Tuning an antibody against muconolactone Delta-isomerase

Muconolactone Delta-isomerase is an enzyme that helps Pseudomonas putida break down aromatic compounds. The site in question is largely helical, mixing charged side chains with leucines, and extends onto neighbouring strands and loops.

The target sequence is: MLFHVKMTVKLPVDMDPAKATQLKADEKELAQRLQREGTWRHLWRIAGHYANYSVFDVSSVEACNDTLMQLPLFPYMDIEVDGLCRHPSSIHSDDR

The starting binder is an antibody Fv: VH: EVQLVQSGAEVKKPGSSVKVSCKASGYNFLDYIISWVRQAPGQGLEWMGEINTYHDITYYAQKFQGRVTITADESTSTAYMELSSLRSEDTAVYYCARTNPVALVFDYWGQGTLVTVSS VL: NFMLTQPHSVSESPGKTVTISCTRSSGSISNYFLQWYQQRPGSAPTTVIYRADKRPSGVPDRFSGSIDSSSNSASLTISGLKTEDEADYYCQSFDFKLDSIVFGGGTKLTVL

Predicted structure:
Amino acid sequence: MLFHVKMTVKLPVDMDPAKATQLKADEKELAQRLQREGTWRHLWRIAGHYANYSVFDVSSVEACNDTLMQLPLFPYMDIEVDGLCRHPSSIHSDDR
Amino acid sequence: EVQLVQSGAEVKKPGSSVKVSCKASGYNFLDYIISWVRQAPGQGLEWMGEINTYHDITYYAQKFQGRVTITADESTSTAYMELSSLRSEDTAVYYCARTNPVALVFDYWGQGTLVTVSS
Amino acid sequence: NFMLTQPHSVSESPGKTVTISCTRSSGSISNYFLQWYQQRPGSAPTTVIYRADKRPSGVPDRFSGSIDSSSNSASLTISGLKTEDEADYYCQSFDFKLDSIVFGGGTKLTVL
């Protein structure tokens, strides 16, 4: 099942810089692993913002939620999720 | 309740193969990875490999590459591990474990399957 | 390949605190997820710490984990030791380069 996800990150301005660095490193490691295995199918920087548009490919809505809630930066994110289905006008076989 | 139920103990001769099954219940089989871990008598834990059941992707420890095959059957919620060209040092308890695909933790373990390799 | 090195055994008295170390041989330990498992004799392992310092539901808060980047090691600390804590303890990490999981050699904790 595909999910379109918008993640907007808002770190506290007074966050310990060492903590912020570690959270970003942990997030990067996890994001790269999930991309390699196909779970995090697309990841795009929203230009000018600490935010992304992503597509997740997971087995269920519960799996999608569990994945997002376990991201190291989750406590500092605003997240919007839309379920995707195949569009009847789609011509690409991987639009599923 | 989550359960992983493995096939029974086996006695094998050197040079043969063994196939251990792991039947999962109590959760959506496609939501989690199944890993295989072995433990020789009096020894530590040794990861053998894993299968992502949704993406159908396998990873094998380098030590077992070429001898181990891990598969899954979604219709029966069952994972399998086959180890070929058995040697006496392959005598161990073989565990399947459910791996959280995000936290990379083994949160539920099967009961273990003793495989004894002797002539 | 990298290795996770643990002491073979540690011992301490009930009510005291013990620390079990886990040292990664190559690559920074803080760049990879690290877990701790408890295994009692005759049983499958159970998780006591994941992602270096997080406890699963049901694990007492006397179990804690930490990372020391300068020594490239992780530590499992058990305070208020109880006799039921006598077990083997394993650390575990992941290597994206090899797409593999590695366990430490294990530590036998004796509660005297």

Binder residues carry a VH or VL label, and residues without one belong to the target. Numbering runs sequentially along each chain and follows no antibody scheme. Each round makes substitutions in the best design so far, called the baseline. All the structures and effects described here are predictions from a model, and none has been checked by experiment.

Round 1 pairs VH N52T with VH Y59R, and the result is predicted to bind more weakly than the starting design. VH N52 only grazes E37, while the threonine rests against it. VH Y59 lies at the edge of R36 and E37, and its replacement brings a positive charge close to R33 and R36. Repulsion is a plausible cause, although hydrogen bonds to D57, S59 and S60 also disappear, and the effects of the two substitutions cannot be separated. The starting design remains the baseline.

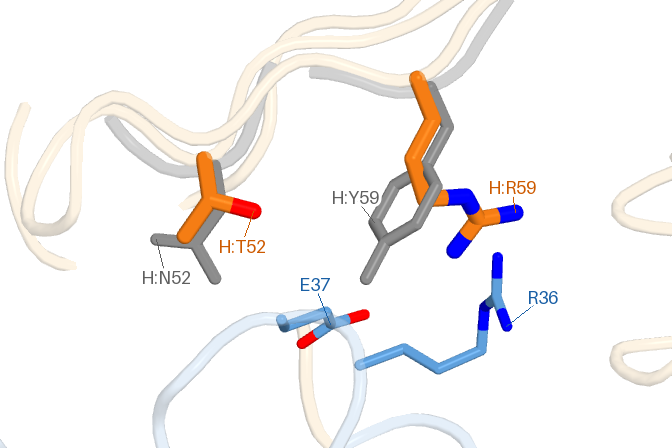
VH Y59R and VH N52T near target R36 and E37, with the old binder overlaid on the new pose, old side chains in gray, new ones in orange and target residues in blue. Dashes in these pictures mark polar contacts in a single prediction; the discussion ignores those that don't recur across predictions.

Round 2 combines VH N100T and VL Y32K, giving a far better predicted binder. VH N100 has only a marginal contact with Q70, and the threonine has no lasting contact. VL Y32 lies against E29, whereas the lysine lies against D26 and P72, where its long, positively tipped chain may suit a proline ring and a nearby acid.

Elsewhere, R33 loses its hydrogen bonds to the backbone of VH P101 and VH V102 but gains a salt bridge with VH E50. VL S30 switches its hydrogen bonding from Q22 to D26, and VL F96 reaches target L30. The gain may come from this wider rearrangement, and neither substitution can claim it alone. Both enter the baseline.

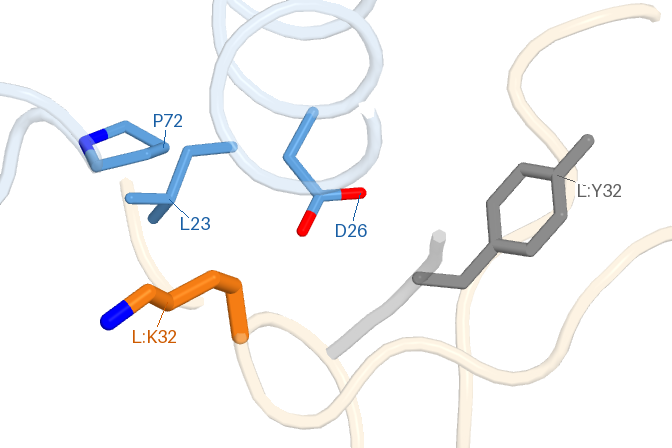
VL Y32K beside target L23, D26 and P72, with the old binder overlaid on the new pose.

In round 3, VH Y54V is predicted to be damaging. This CDR-H2 tyrosine lies across D57, V58 and S59, and hydrogen bonds to D57 and to the backbone of M1 and V58. Valine keeps only the contact with S59, and CDR-H1 loses hydrogen bonds to S59 and S60 as well. The patch seems to need the reach of the ring and its hydroxyl, and valine has neither. The tyrosine stays.

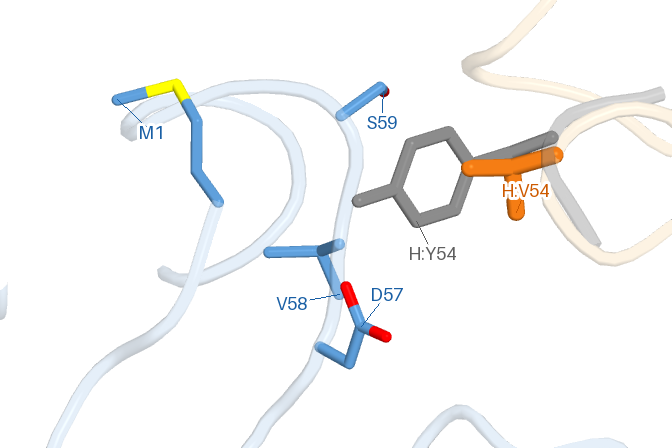
VH Y54V with target M1, D57, V58 and S59.

Round 4 tries VH I57K, which leaves predicted binding about the same. Isoleucine and lysine both rest against E37 from CDR-H2. A lysine next to a glutamate might be expected to form a salt bridge, but none appears, although VH N52 gains a hydrogen bond to E37. The baseline is unchanged.

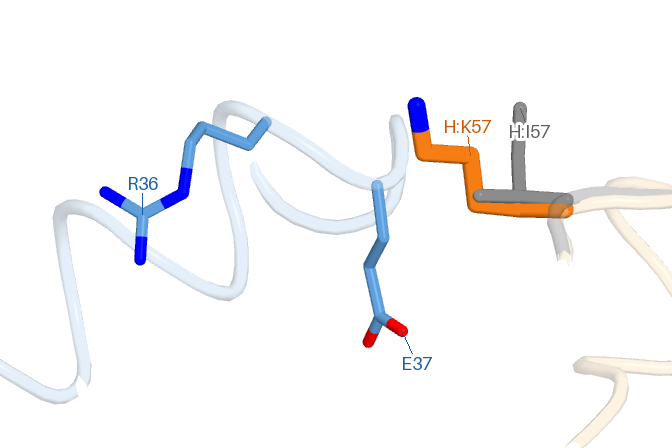
VH I57K near target R36 and E37.

Round 5 brings VH V102T, and the design is predicted to bind slightly more tightly. This CDR-H3 valine sits against target L30, T67 and Q70, and the similarly shaped threonine keeps the contacts with L30 and Q70. A small side chain that is partly polar may suit a spot between a leucine and a glutamine. Contacts around E37 also shift, with VH N52 and VH P101 engaging it as VH H55 lets go, so the small gain may not be local. The substitution is kept.

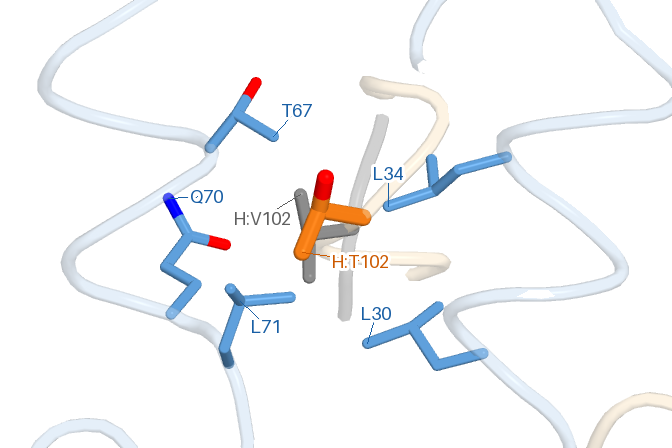
VH V102T among target L30, L34, T67, Q70 and L71.

Round 6 changes the same position with VH T102D and yields a poorer predicted binder. Aspartate still touches Q70 but gives up target L30, and the backbone of VH A103 loses its hydrogen bond to Q70. Valine and threonine each offer the leucine a methyl group, while a charged carboxylate is probably a poor neighbour for it. Threonine remains in the baseline.

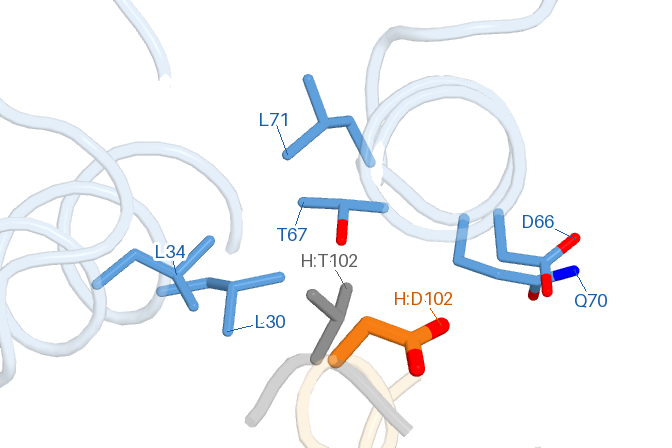
VH T102D among target L30, L34, D66, T67, Q70 and L71.

Round 7 makes VH Y54S and VL F33K together, and the design is predicted to bind far more weakly. Serine keeps none of the tyrosine's contacts with M1, D57, V58 and S59. In CDR-L1, VL F33 lies against target D26 and L30, but the lysine merely brushes L30. Stripping aromatic rings from separate parts of the interface probably explains the large drop. That agrees with round 3, though each substitution's share is unknown. Neither is kept.

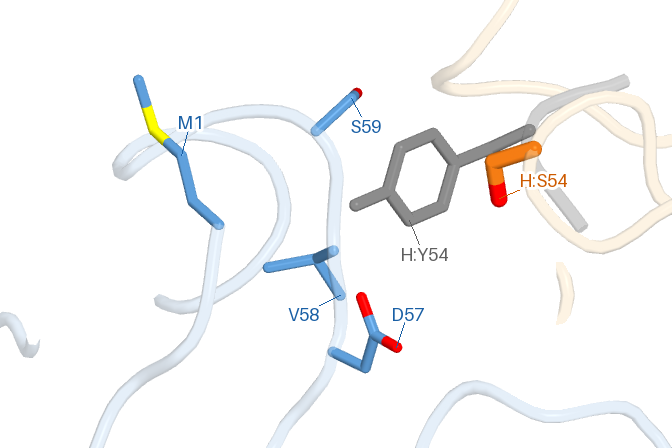
VH Y54S with target M1, D57, V58 and S59.

In round 8, VH A103T is predicted to be tolerated, with no clear gain. The alanine hydrogen bonds to Q70 through its backbone, while the threonine presses against Q70 instead, and VL R51 stops packing against that residue. This looks like an even trade, and the baseline stays as it is.

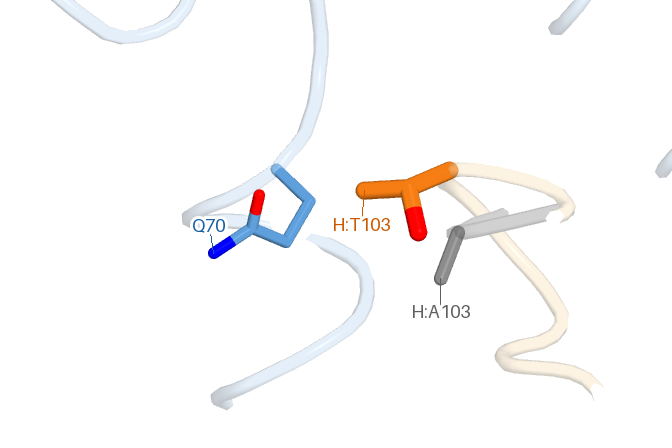
VH A103T beside target Q70.

Round 9 pairs VH I33D with VL S28K, and predicted binding hardly moves. VH I33 only skims R33, and the aspartate ends up near the like charge of E37. VL S28 has no lasting contact, whereas the longer lysine reaches Q22. A small penalty and a small gain may cancel, or both may matter little. The pair is left out.

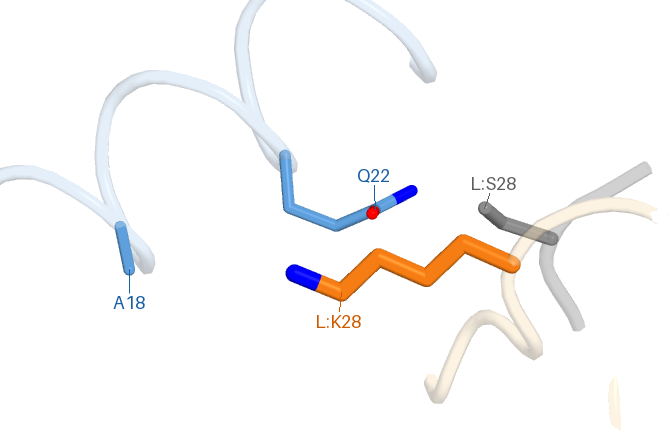
VL S28K near target A18 and Q22.

Round 10 combines VH A103T with VH F106L, a pair predicted to be slightly advantageous. The threonine again trades a backbone hydrogen bond for packing against Q70. Neither phenylalanine nor leucine at VH 106 holds a contact with the target. Since VH A103T alone is neutral, the benefit seems to need VH F106L, by itself or in combination. The contacts do not show why, though a subtle change in how CDR-H3 sits is possible. Both substitutions join the baseline.

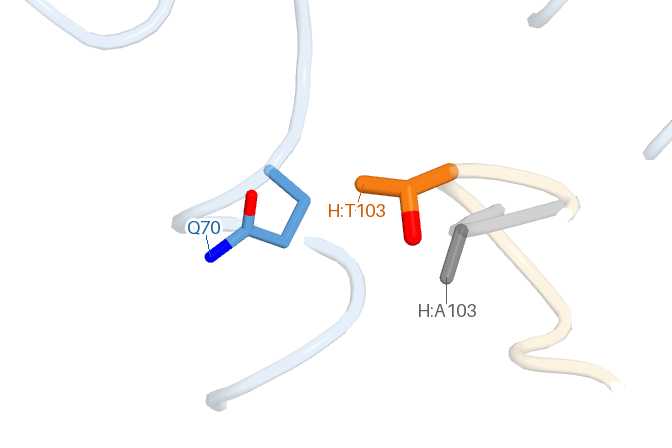
VH A103T with target Q70.

With VH L104F in round 11, the design becomes a slightly better predicted binder. The CDR-H3 leucine touches R33, and the phenylalanine spans both R33 and target L30. A broad ring can lie along an arginine while offering a nonpolar surface to a leucine, which may account for the gain. Around it, VH Y59 picks up contact with R33 as VL F94 draws back, and VL K32 loses D26. The phenylalanine is carried forward.

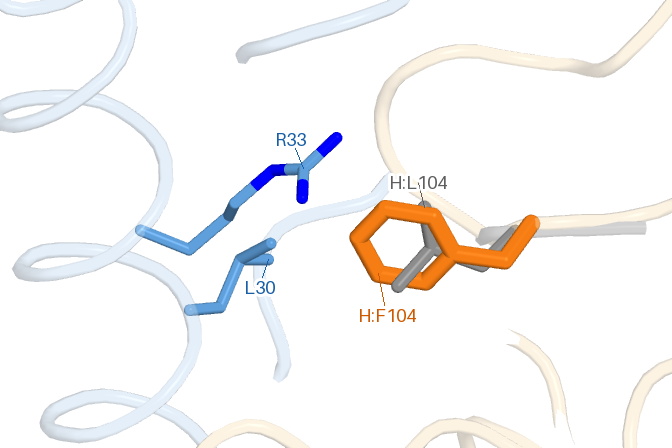
VH L104F beside target L30 and R33.

Round 12 tests VH D31L, with little effect on predicted binding. The CDR-H1 aspartate hydrogen bonds to S59 and S60, and leucine gives up those bonds to rest against A63. Hydrogen bonds on a protein surface compete with water, so a nonpolar contact may be a fair exchange. The baseline keeps its aspartate.

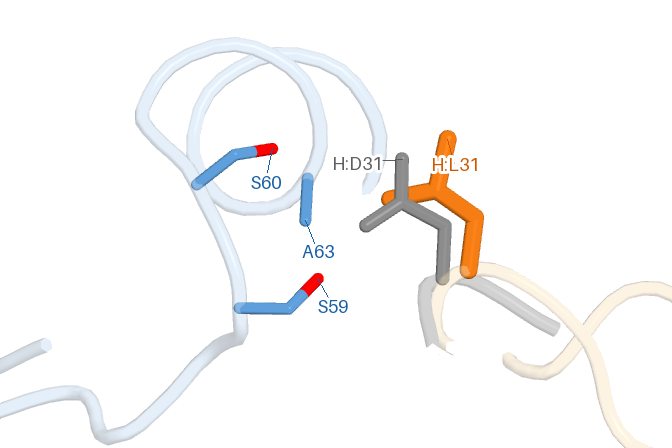
VH D31L near target S59, S60 and A63.

In round 13, VH I33S is predicted to be tolerated but brings no advantage. The isoleucine makes only glancing contact with R33 and E37, and serine makes none that lasts. Taken with round 9, this suggests that the position contributes little. The substitution is not adopted.

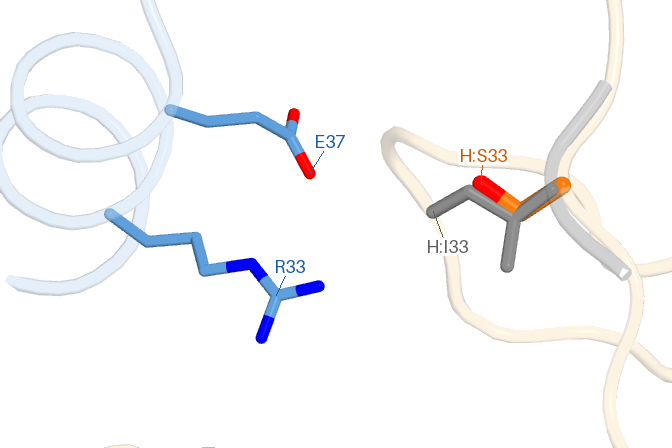
VH I33S near target R33 and E37.

Round 14 introduces VL K32F and VL D99Y, and the result is predicted to bind more weakly. The phenylalanine keeps the lysine's contact with P72 and adds L23. In CDR-L3, VL D99 forms salt bridges with R33 and R36. Tyrosine lies against both and hydrogen bonds to R36, but cannot balance their charge. Losing that pairing is a likely cost, although the substitutions are not tested separately and VL R51 also loses its hydrogen bonds to Q70. The baseline stands.

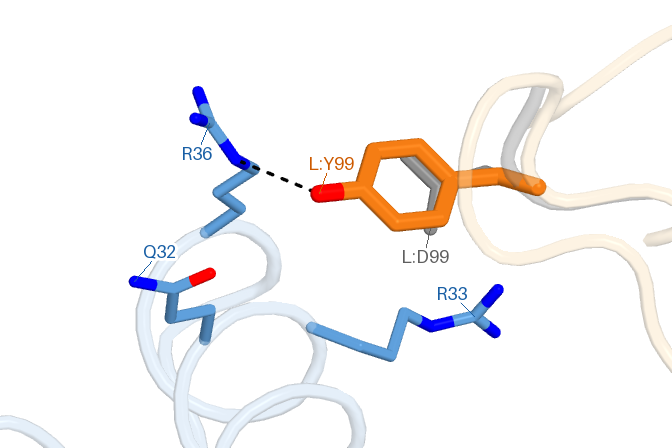
VL D99Y with target Q32, R33 and R36.

Round 15 makes VH L30Y and VL F94W, giving an equally good predicted binder, or nearly so. VH L30 hydrogen bonds to S59 through its backbone, and tyrosine does the same. The tryptophan sits more firmly against R33 than VL F94 does, but VH Y59 loses its own contact there, so one ring may simply stand in for another. Neither substitution is retained.

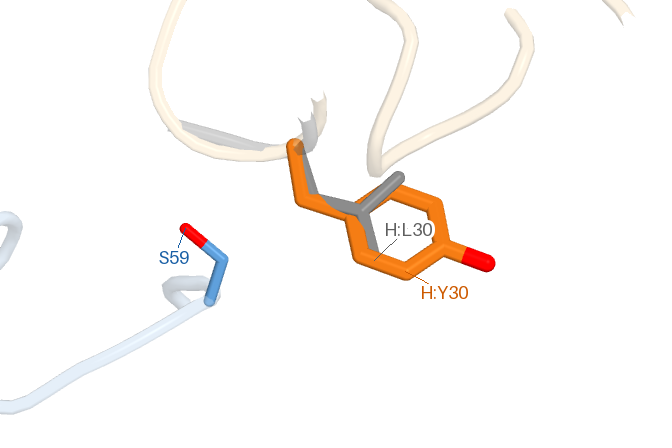
VH L30Y beside target S59.

Round 16 pairs VH T102F with VL F96G and is predicted to be severely damaging. At VH 102, phenylalanine keeps T67 and Q70 and reaches L34 and D66, but loses target L30. VL F96 covers target E29, L30 and R33 and makes a backbone hydrogen bond to R36, while glycine offers only a backbone hydrogen bond to E29. Hydrogen bonds from VH to E37, S59 and S60 go too. Added bulk in one place and a gap in another may unsettle the whole fit, though either could dominate. Both are discarded.

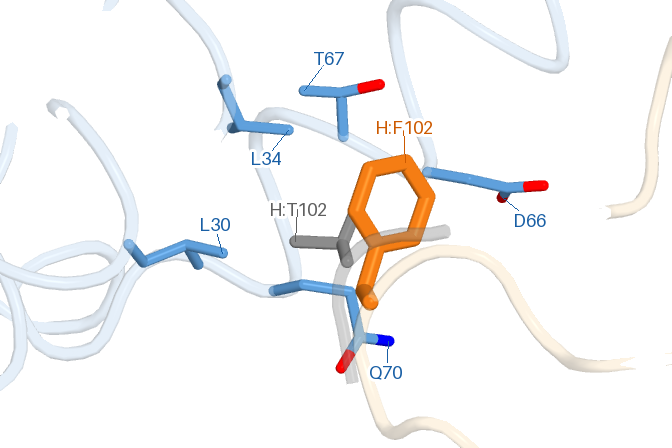
VH T102F among target L30, L34, D66, T67 and Q70.

The best design overall is the baseline from round 11, which is predicted to bind far more tightly than the start. It carries VH N100T, VH V102T, VH A103T, VH L104F, VH F106L and VL Y32K, with the one large step coming in round 2.

Its sequence is: VH: EVQLVQSGAEVKKPGSSVKVSCKASGYNFLDYIISWVRQAPGQGLEWMGEINTYHDITYYAQKFQGRVTITADESTSTAYMELSSLRSEDTAVYYCARTTPTTFVLDYWGQGTLVTVSS VL: NFMLTQPHSVSESPGKTVTISCTRSSGSISNKFLQWYQQRPGSAPTTVIYRADKRPSGVPDRFSGSIDSSSNSASLTISGLKTEDEADYYCQSFDFKLDSIVFGGGTKLTVL

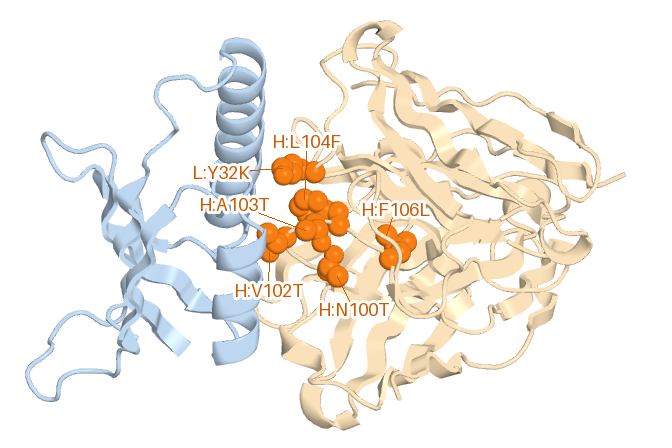
The whole final complex, with the target in pale blue, the binder in pale orange and the side chains that differ from the start as orange spheres.

For this target, the predictions favor aromatic cover over the helical surface around L30 and R33, supplied by VH F104, VL F33 and VL F96. They also favor acidic partners for the target's arginines, with VH E50 meeting R33 and VL D99 meeting both R33 and R36. The patch around M1 and D57 calls for a tyrosine at VH 54 that both packs and hydrogen bonds, with VH H55 alongside. VH 102 does best with a small, uncharged side chain that reaches target L30 and Q70. Lysine at VL 32 and threonine at VH 100 are favored as a pair, while VH 30, VH 31, VH 33 and VH 57 appear more forgiving.

The predictions argue against shrinking VH Y54 or putting an acid at VH 102. With less certainty, because the evidence comes from paired substitutions, they also argue against removing the rings of VL F33 or VL F96, adding bulk at VH 102, giving up the charge of VL D99, or placing a positive charge at VH 59 beside the target's arginines.